# Side-chain recognition of a Vibrio AbiGi family antitoxin

The target was an abortive infection system antitoxin of the AbiGi family from Vibrio, possibly a single domain of it.

Target sequence: MSPKSHTLFHFTRDMEVVKFILKGGFWPRYCVEDIHWMDNKINRKVALPMVCFCDIPLSRIGEHVKFYGEFGLGMSREWAERNGLNPIMYLLPNSKLASAMKAVDLNVEKLDDESALKEMEYVLSYCKPVVGEMTINGRVETKEFFQESEWRFIPVNHNIESYLIEFEYEDARKLEEENQKTKEFTSLTLEPNDVKYIFVKKDSDIPEMIKFIQSEMDDFVSSDIKVLMSRVISLESISNDM

Starting minibinder: MKKIPNYGFASNEKIRAAAARRIALLRARRDEISEEDYERQLARYEDAYELTGGDLDELYEELDQ

Predicted structure:
Amino acid sequence: MSPKSHTLFHFTRDMEVVKFILKGGFWPRYCVEDIHWMDNKINRKVALPMVCFCDIPLSRIGEHVKFYGEFGLGMSREWAERNGLNPIMYLLPNSKLASAMKAVDLNVEKLDDESALKEMEYVLSYCKPVVGEMTINGRVETKEFFQESEWRFIPVNHNIESYLIEFEYEDARKLEEENQKTKEFTSLTLEPNDVKYIFVKKDSDIPEMIKFIQSEMDDFVSSDIKVLMSRVISLESISNDM
Amino acid sequence: MKKIPNYGFASNEKIRAAAARRIALLRARRDEISEEDYERQLARYEDAYELTGGDLDELYEELDQ
């Protein structure tokens, strides 16, 4: 019997992002998602406020960091559940399940009921096709999204837009305004005991991260901070043992 | 008939309002943009505005006030 993962991972390309998260929590920024599979006649893509995580075993993170970055956090499952994170519902394109979802969405749209529309939009924000395309470093690649075992935090708050269309997110000023609202109203907080791993790229990055924790997180209980510092590990160290 | 049904995300009202905002912003920057780029972007926004039930003559009257 293989053990289940008890950790959700969030990777980024920049150590400064990890420091930002450790100090102030995850910022749900508007992320562009391809909704082509929904047959939307006007929008191929929308931007959703979210923080994304993956539920994969630590032994399999090598391919994942290639796409998302070599710095990151491993968060506890208990923290995720407490904060209402949910796994993605993966749909096989052209399946009965996908067509049923579209049929339900169409019927909800015919209702002149803002609450029903918002609930349907929330459900759809947790849907992804089993396979699709994404852009990595300027190149389009086909990817099996199902193998990432994605979990999302999608904030719900009356002070933020629940999504942005292309005309909105291509407007850099509008996008920045809306991102600042999600930071102000919907940041996803954490405490030292919620963090199971802090990833840095190289062993030489470890002292900088430790110094940051000691100097900028000293408002927490000292024993918790000592444990948090013990969670710092380099991907260089891991790849040498894999 | 200028409305089309949407499947998921973006009511006609949201699309129309966003298109109107983009048109206004684009017109304010007309001297900063080549005629070709201006016309291409404008057509895209105007198409979306009309497809979602907007009346371009009314919009331009409002923007010209």

All structures and binding effects here were predicted rather than measured, and are presumably reasonable guesses.

## The binder's loop and the helices facing the target's F167

When G8D/R22K/R44L was modeled, the complex was destabilized, and no reliable pose emerged. In the binder, loop residue G8 had made a backbone hydrogen bond to the target's D105. R22 in helix 1 had formed a salt bridge with the target's D171, and R44 in helix 2 with its E166 and E170. Leucine cannot replace such charge pairs, though any of the mutations could have been responsible.

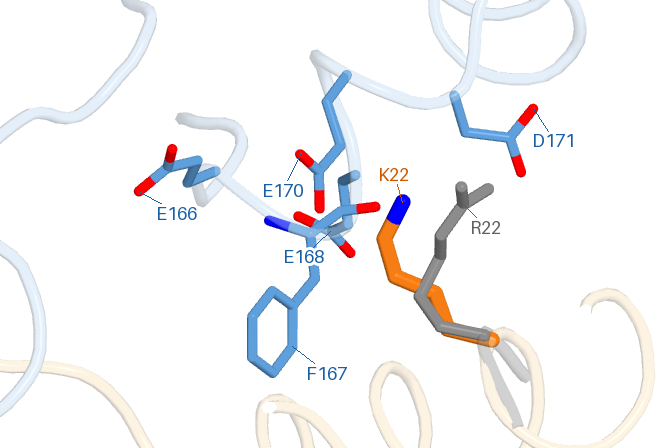
R22K overlaid on the earlier pose near the target's F167 and D171, with the old side chain gray, the new one orange and target residues blue. Dashes in these pictures mark polar contacts in a single prediction; some don't hold up in repeat predictions, and the text doesn't count them.

Following F9W/K14N/R22W/R44N, the predicted complex was far less stable and lacked a trustworthy pose. The binder's F9 had nestled among target residues including I35, V46, L124 and Y163, where tryptophan may have been too bulky. The other mutations all removed positive charges that had paired with target carboxylates.

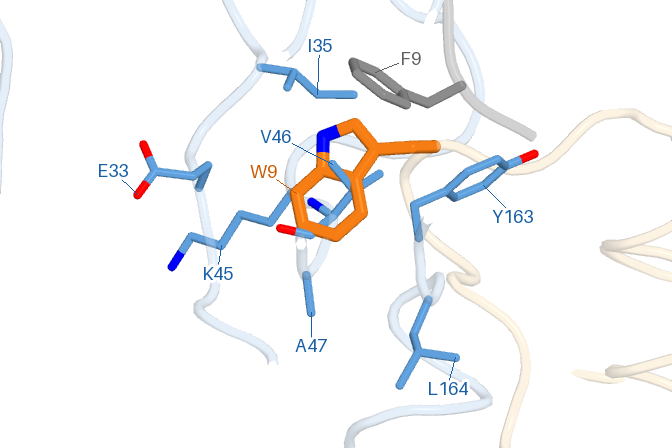
F9W overlaid on the earlier pose near the target's I35, V46 and Y163.

Here is what I4L/A17K/R22W/L51M did to the binder: it lowered predicted affinity and left the pose uncertain. The binder's I4 had touched the target's I42, while A17 and L51 had no steady partners. Tryptophan at 22 again gave up the bridge to the target's D171, but its share of the loss was unknown.

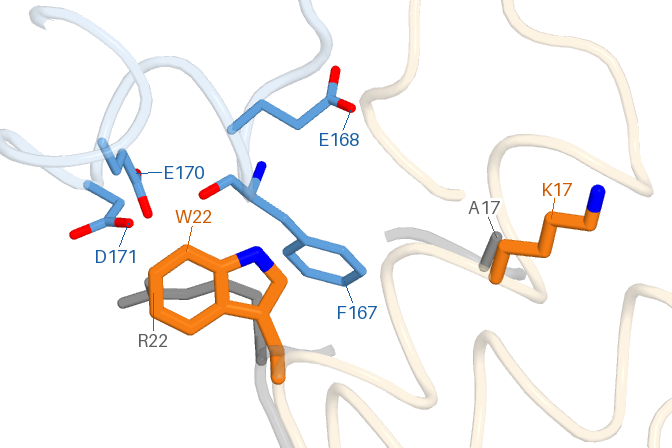
R22W and A17K, with the target's F167, E168, E170 and D171.

Next came R22M, which gave a tighter predicted binder than the starting design and became the incumbent. Methionine surrendered the salt bridge but lay against the target's F167, E168, D171 and K174. The pose shifted, costing backbone hydrogen bonds from the binder's G8 and S11 while letting its R21 pair with the target's E161 and E168. A flexible, nonpolar chain apparently suited this spot better than arginine.

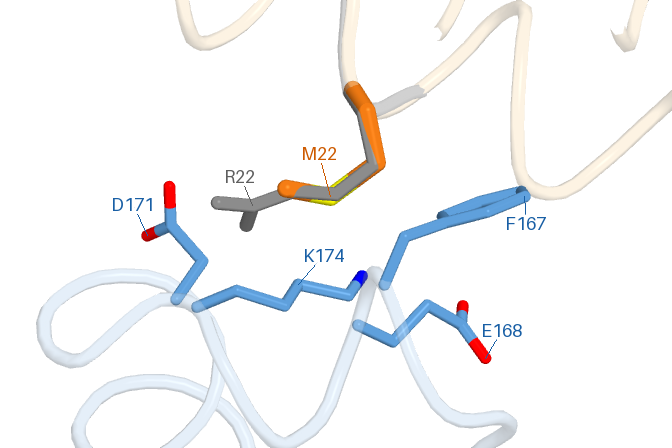
R22M, with the old binder overlaid on the new pose, beside the target's F167, E168, D171 and K174.

## Along helix 1 and back to the loop

Consider A19L/R29H/E32Q, which worsened predicted binding and yielded no dependable pose. The binder's A19 had only grazed the target's F167, while R29 and E32, farther along helix 1, had bridged to the target's D171 and R173, respectively. Weakening both charge pairs may have hurt, as may the added bulk at 19.

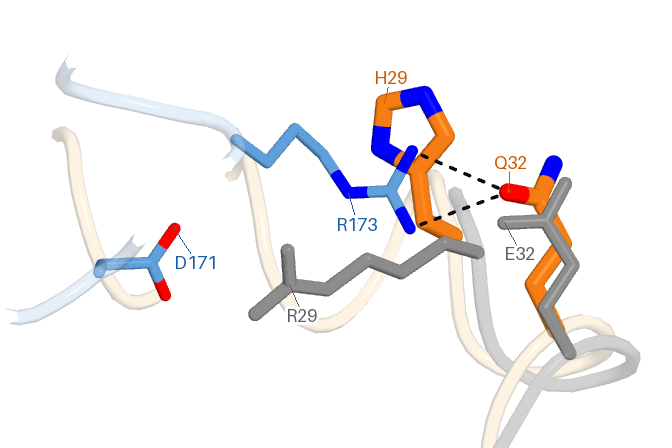
R29H and E32Q, with the target's D171 and R173.

When F9K/K14L/R29Q was modeled, the complex was greatly destabilized and its arrangement became uncertain. Lysine put a charge where the binder's phenyl ring had met the target's I35, V46 and Y163. Leucine at 14 could keep neither the bridge to the target's E161 nor a side-chain hydrogen bond to its Y163 backbone, and glutamine removed the charge at 29.

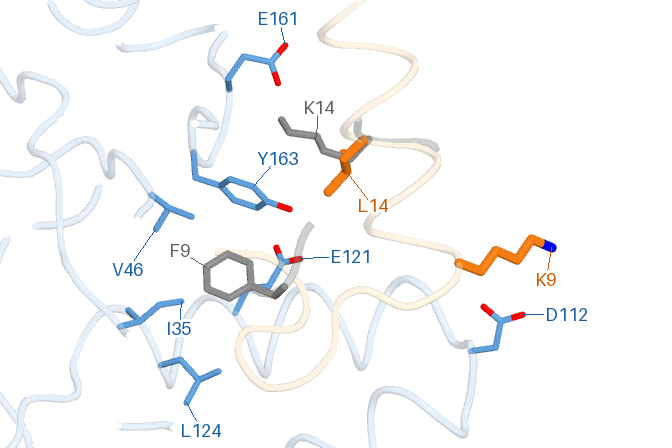
F9K and K14L overlaid on the earlier pose near the target's I35, V46, E161 and Y163.

Following P5K/I15L/M22R, the predicted complex was much less stable, with no convincing pose. The binder's P5 had lacked a steady contact, and I15 had only brushed the target's I165 and F167. Undoing the favorable methionine at 22 probably contributed, although the other mutations may have deepened the loss.

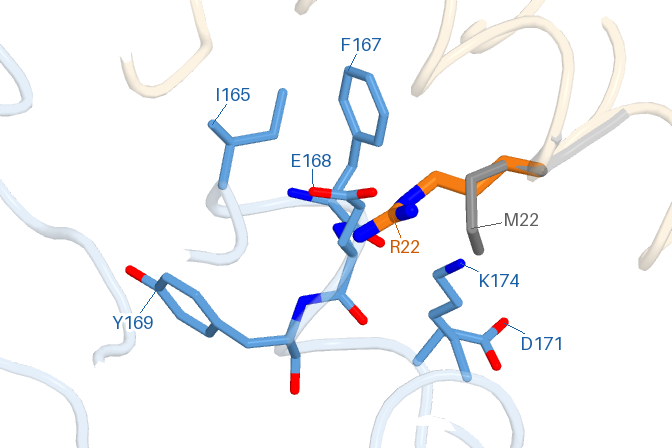
M22R overlaid on the earlier pose near the target's F167, E168, D171 and K174.

The effect of K14S/R21L/E32R was a sharp fall in predicted affinity, without a reliable pose. The binder's K14 and R21 had both paired with the target's E161, and R21 also with its E168. Serine and leucine offered these acids no countercharge, while arginine at 32 risked repelling the target's R173, the former partner of E32.

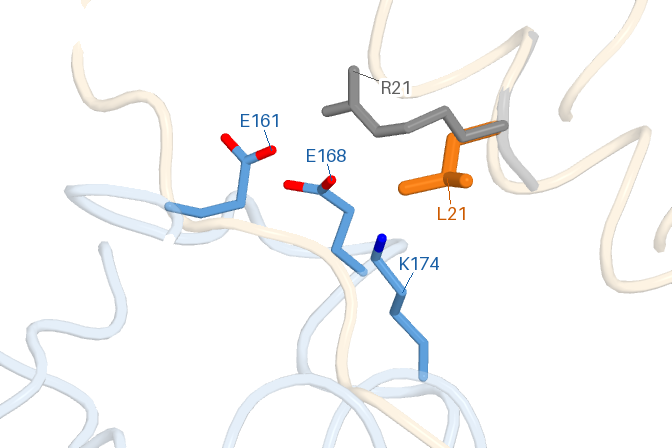
R21L overlaid on the earlier pose near the target's E161, E168 and K174.

The next variant, A18E, was a looser predicted binder than the incumbent. Like alanine, glutamate sat against the target's I165, F167 and E168, but it brought a negative charge close to E168. The binder's K14 gained a bridge to that residue yet lost its hydrogen bond to the target's Y163, and R21 lost both its bridges. The extra acid seemed to disturb the surrounding charge network.

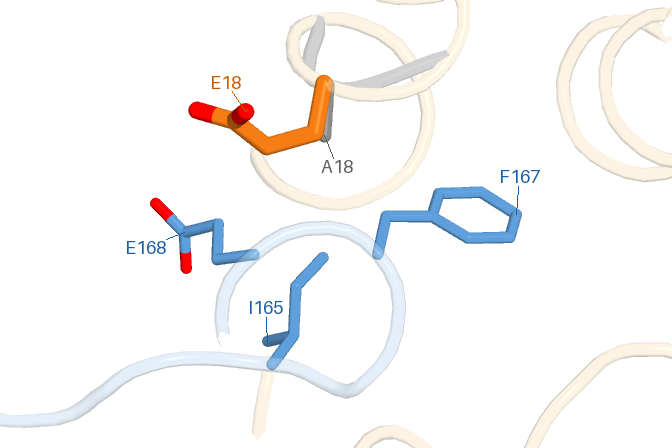
A18E, with the old binder overlaid on the new pose, beside the target's I165, F167 and E168.

## Helix 2

Consider R44A, which weakened predicted binding. The binder's arginine had rested on the target's F167 and formed a salt bridge with its E170, whereas alanine held no steady contact. Because this mutation came alone, it showed that the side chain mattered, probably by supplying both reach and charge.

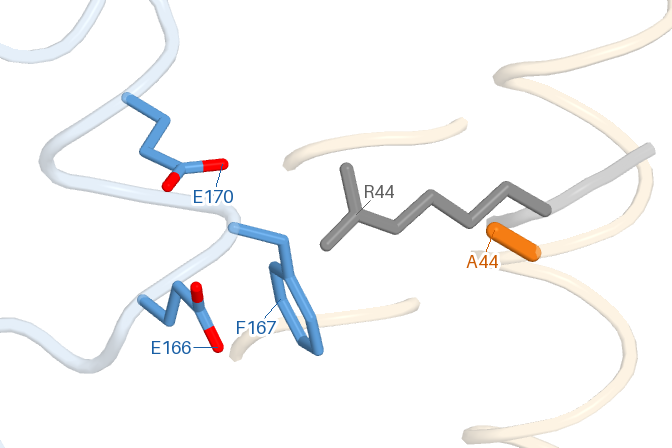
R44A, with the target's E166, F167 and E170.

## The two ends of helix 1 and the adjoining loop

When P5K/A17K/L25K was modeled, the stability of the complex was essentially unaffected, and the incumbent stayed. The binder's lysines at 5 and 17 found no steady partners. At 25, packing on the target's R173 and K174 gave way to a salt bridge with its D171. The shifted pose restored backbone hydrogen bonds in the binder's loop but broke R21's bridges, so gains and losses may have canceled.

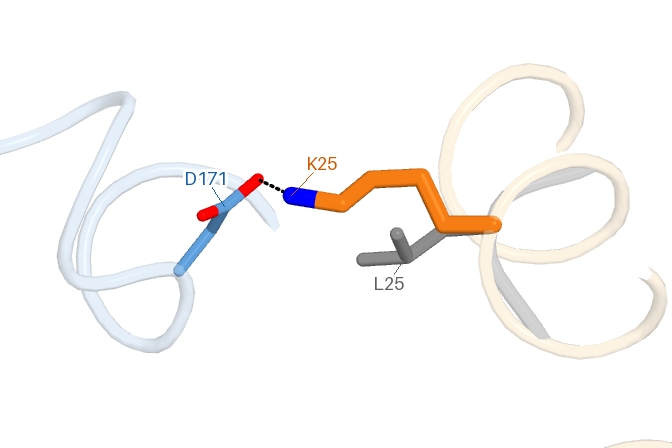
L25K, with the old binder overlaid on the new pose, beside the target's D171.

Following K14R/L25M/R29Y/L51Y, the predicted complex was far more stable, and this variant became the incumbent. The binder's R14 kept lysine's contacts with the target's E161 and Y163 and added a bridge to E168, as a broad guanidinium group can. M25 lay on the target's K174. Y29 gave up the bridge to the target's D171 but still packed on R173, now without like-charge repulsion. Y51 made no steady contact. The gain belonged to the set as a whole.

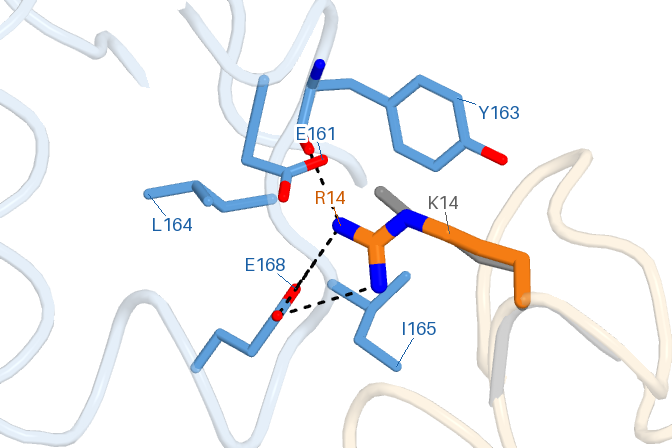
K14R, with the target's E161, Y163 and E168.

Here is what K3E/Y7F/A18E/L26I did: it greatly lowered predicted affinity and left no credible pose. The binder's K3 and L26 had lacked steady contacts, while Y7 had lain along the target's I165, E166 and F167. Glutamate at 18, already unfavorable alone, was a likely contributor, though losing the tyrosine hydroxyl could also have mattered.

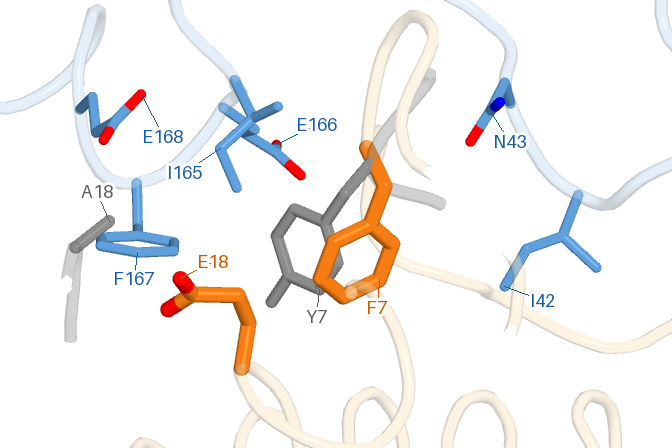
Y7F and A18E, with the target's I165, E166, F167 and E168.

Evaluated by itself, P5E gave a predicted binder about as tight as the incumbent and was not retained. Neither proline nor glutamate at this binder loop position engaged the target steadily, consistent with the neutral result.

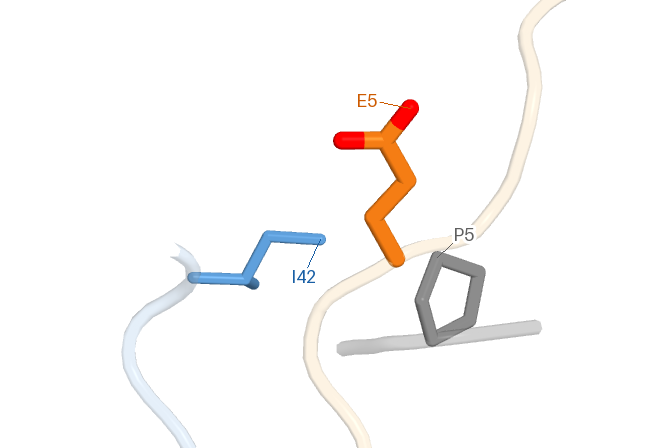
P5E, with the target's I42.

Consider M25L, which made predicted binding far worse. Methionine had packed on the target's K174, whereas leucine only skimmed its D171 and R173. The pose moved, and despite new contacts from the binder's A19 and Y45, its A10, I15 and A18 lost packing on the target's Y163, F167 and E168, respectively. Leucine had packed well here in earlier designs, so the advantage of unbranched methionine may have depended on its new neighbors.

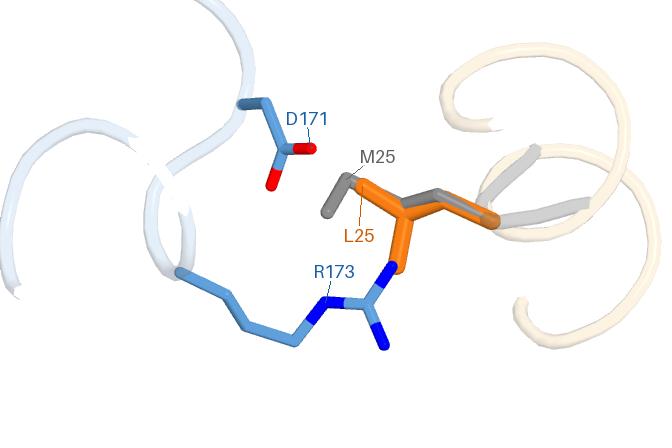
M25L, with the old binder overlaid on the new pose, beside the target's D171 and R173.

When P5E/A17R/T52A was modeled, the complex was stabilized, and the variant became the incumbent. Where alanine had no steady partner, the binder's R17 formed a salt bridge with the target's E161. E5 sat near the like-charged E166 of the target, and A52 made no steady contact. Since P5E alone had been neutral, the new bridge was a plausible but unproven source of the gain.

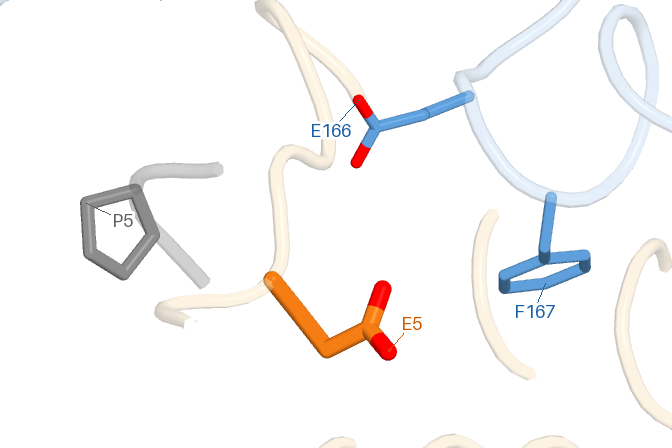
P5E, with the old binder overlaid on the new pose, beside the target's E166 and F167.

Following E13A/R14K/A18L/M22Q, the predicted complex was far less stable and had no reliable pose. The binder's E13 had lacked a steady partner, but lysine at 14 may have forfeited the bridge to the target's E168. Leucine could have crowded the target's I165 and F167, and glutamine made position 22 polar. These effects could not be separated.

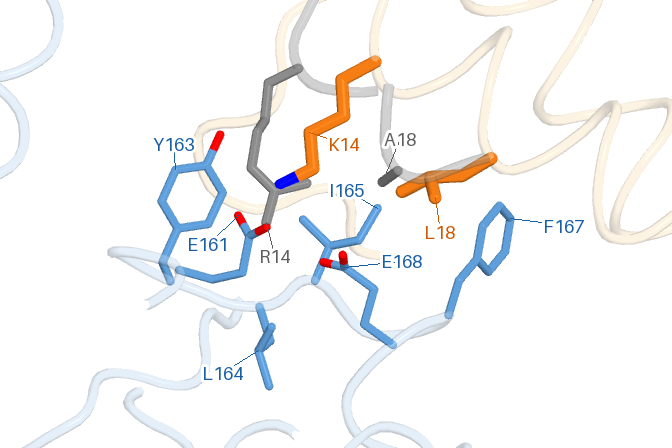
R14K and A18L, with the target's E161, Y163, I165, F167 and E168.

## The interface as a whole

The best design carried P5E/K14R/A17R/R22M/L25M/R29Y/L51Y/T52A. It was predicted to bind far better than the starting design, with a confidently modeled interface.

Final minibinder: MKKIENYGFASNERIRRAAARMIAMLRAYRDEISEEDYERQLARYEDAYEYAGGDLDELYEELDQ

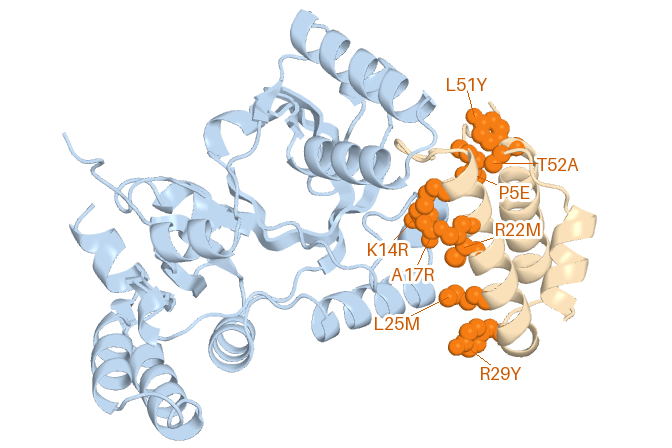
The final complex, with the target pale blue, the binder pale orange and side chains that differ from the start as orange spheres.

The predictions favored methionine at binder positions 22 and 25, lying along the target's F167 to K174 stretch, and arginine at 44, spanning its F167, E166 and E170. Single mutations supported each choice, and also favored alanine over glutamate at 18.

With less direct evidence, they favored binder arginines at 14, 17 and 21 facing the target's acidic E161 and E168, and Y29 and E32 against its R173. The binder's F9 stayed among the target's I35, V46, L124 and Y163, while Y7, Y45 and A48 helped enclose the target's F167.

The predictions argued against an acid at binder position 18, arginine at 22, leucine at 25 in the final setting, and truncation at 44. Replacing F9 or removing the positive charge at 14 or 21 also appeared risky, though these changes were only tried in combinations.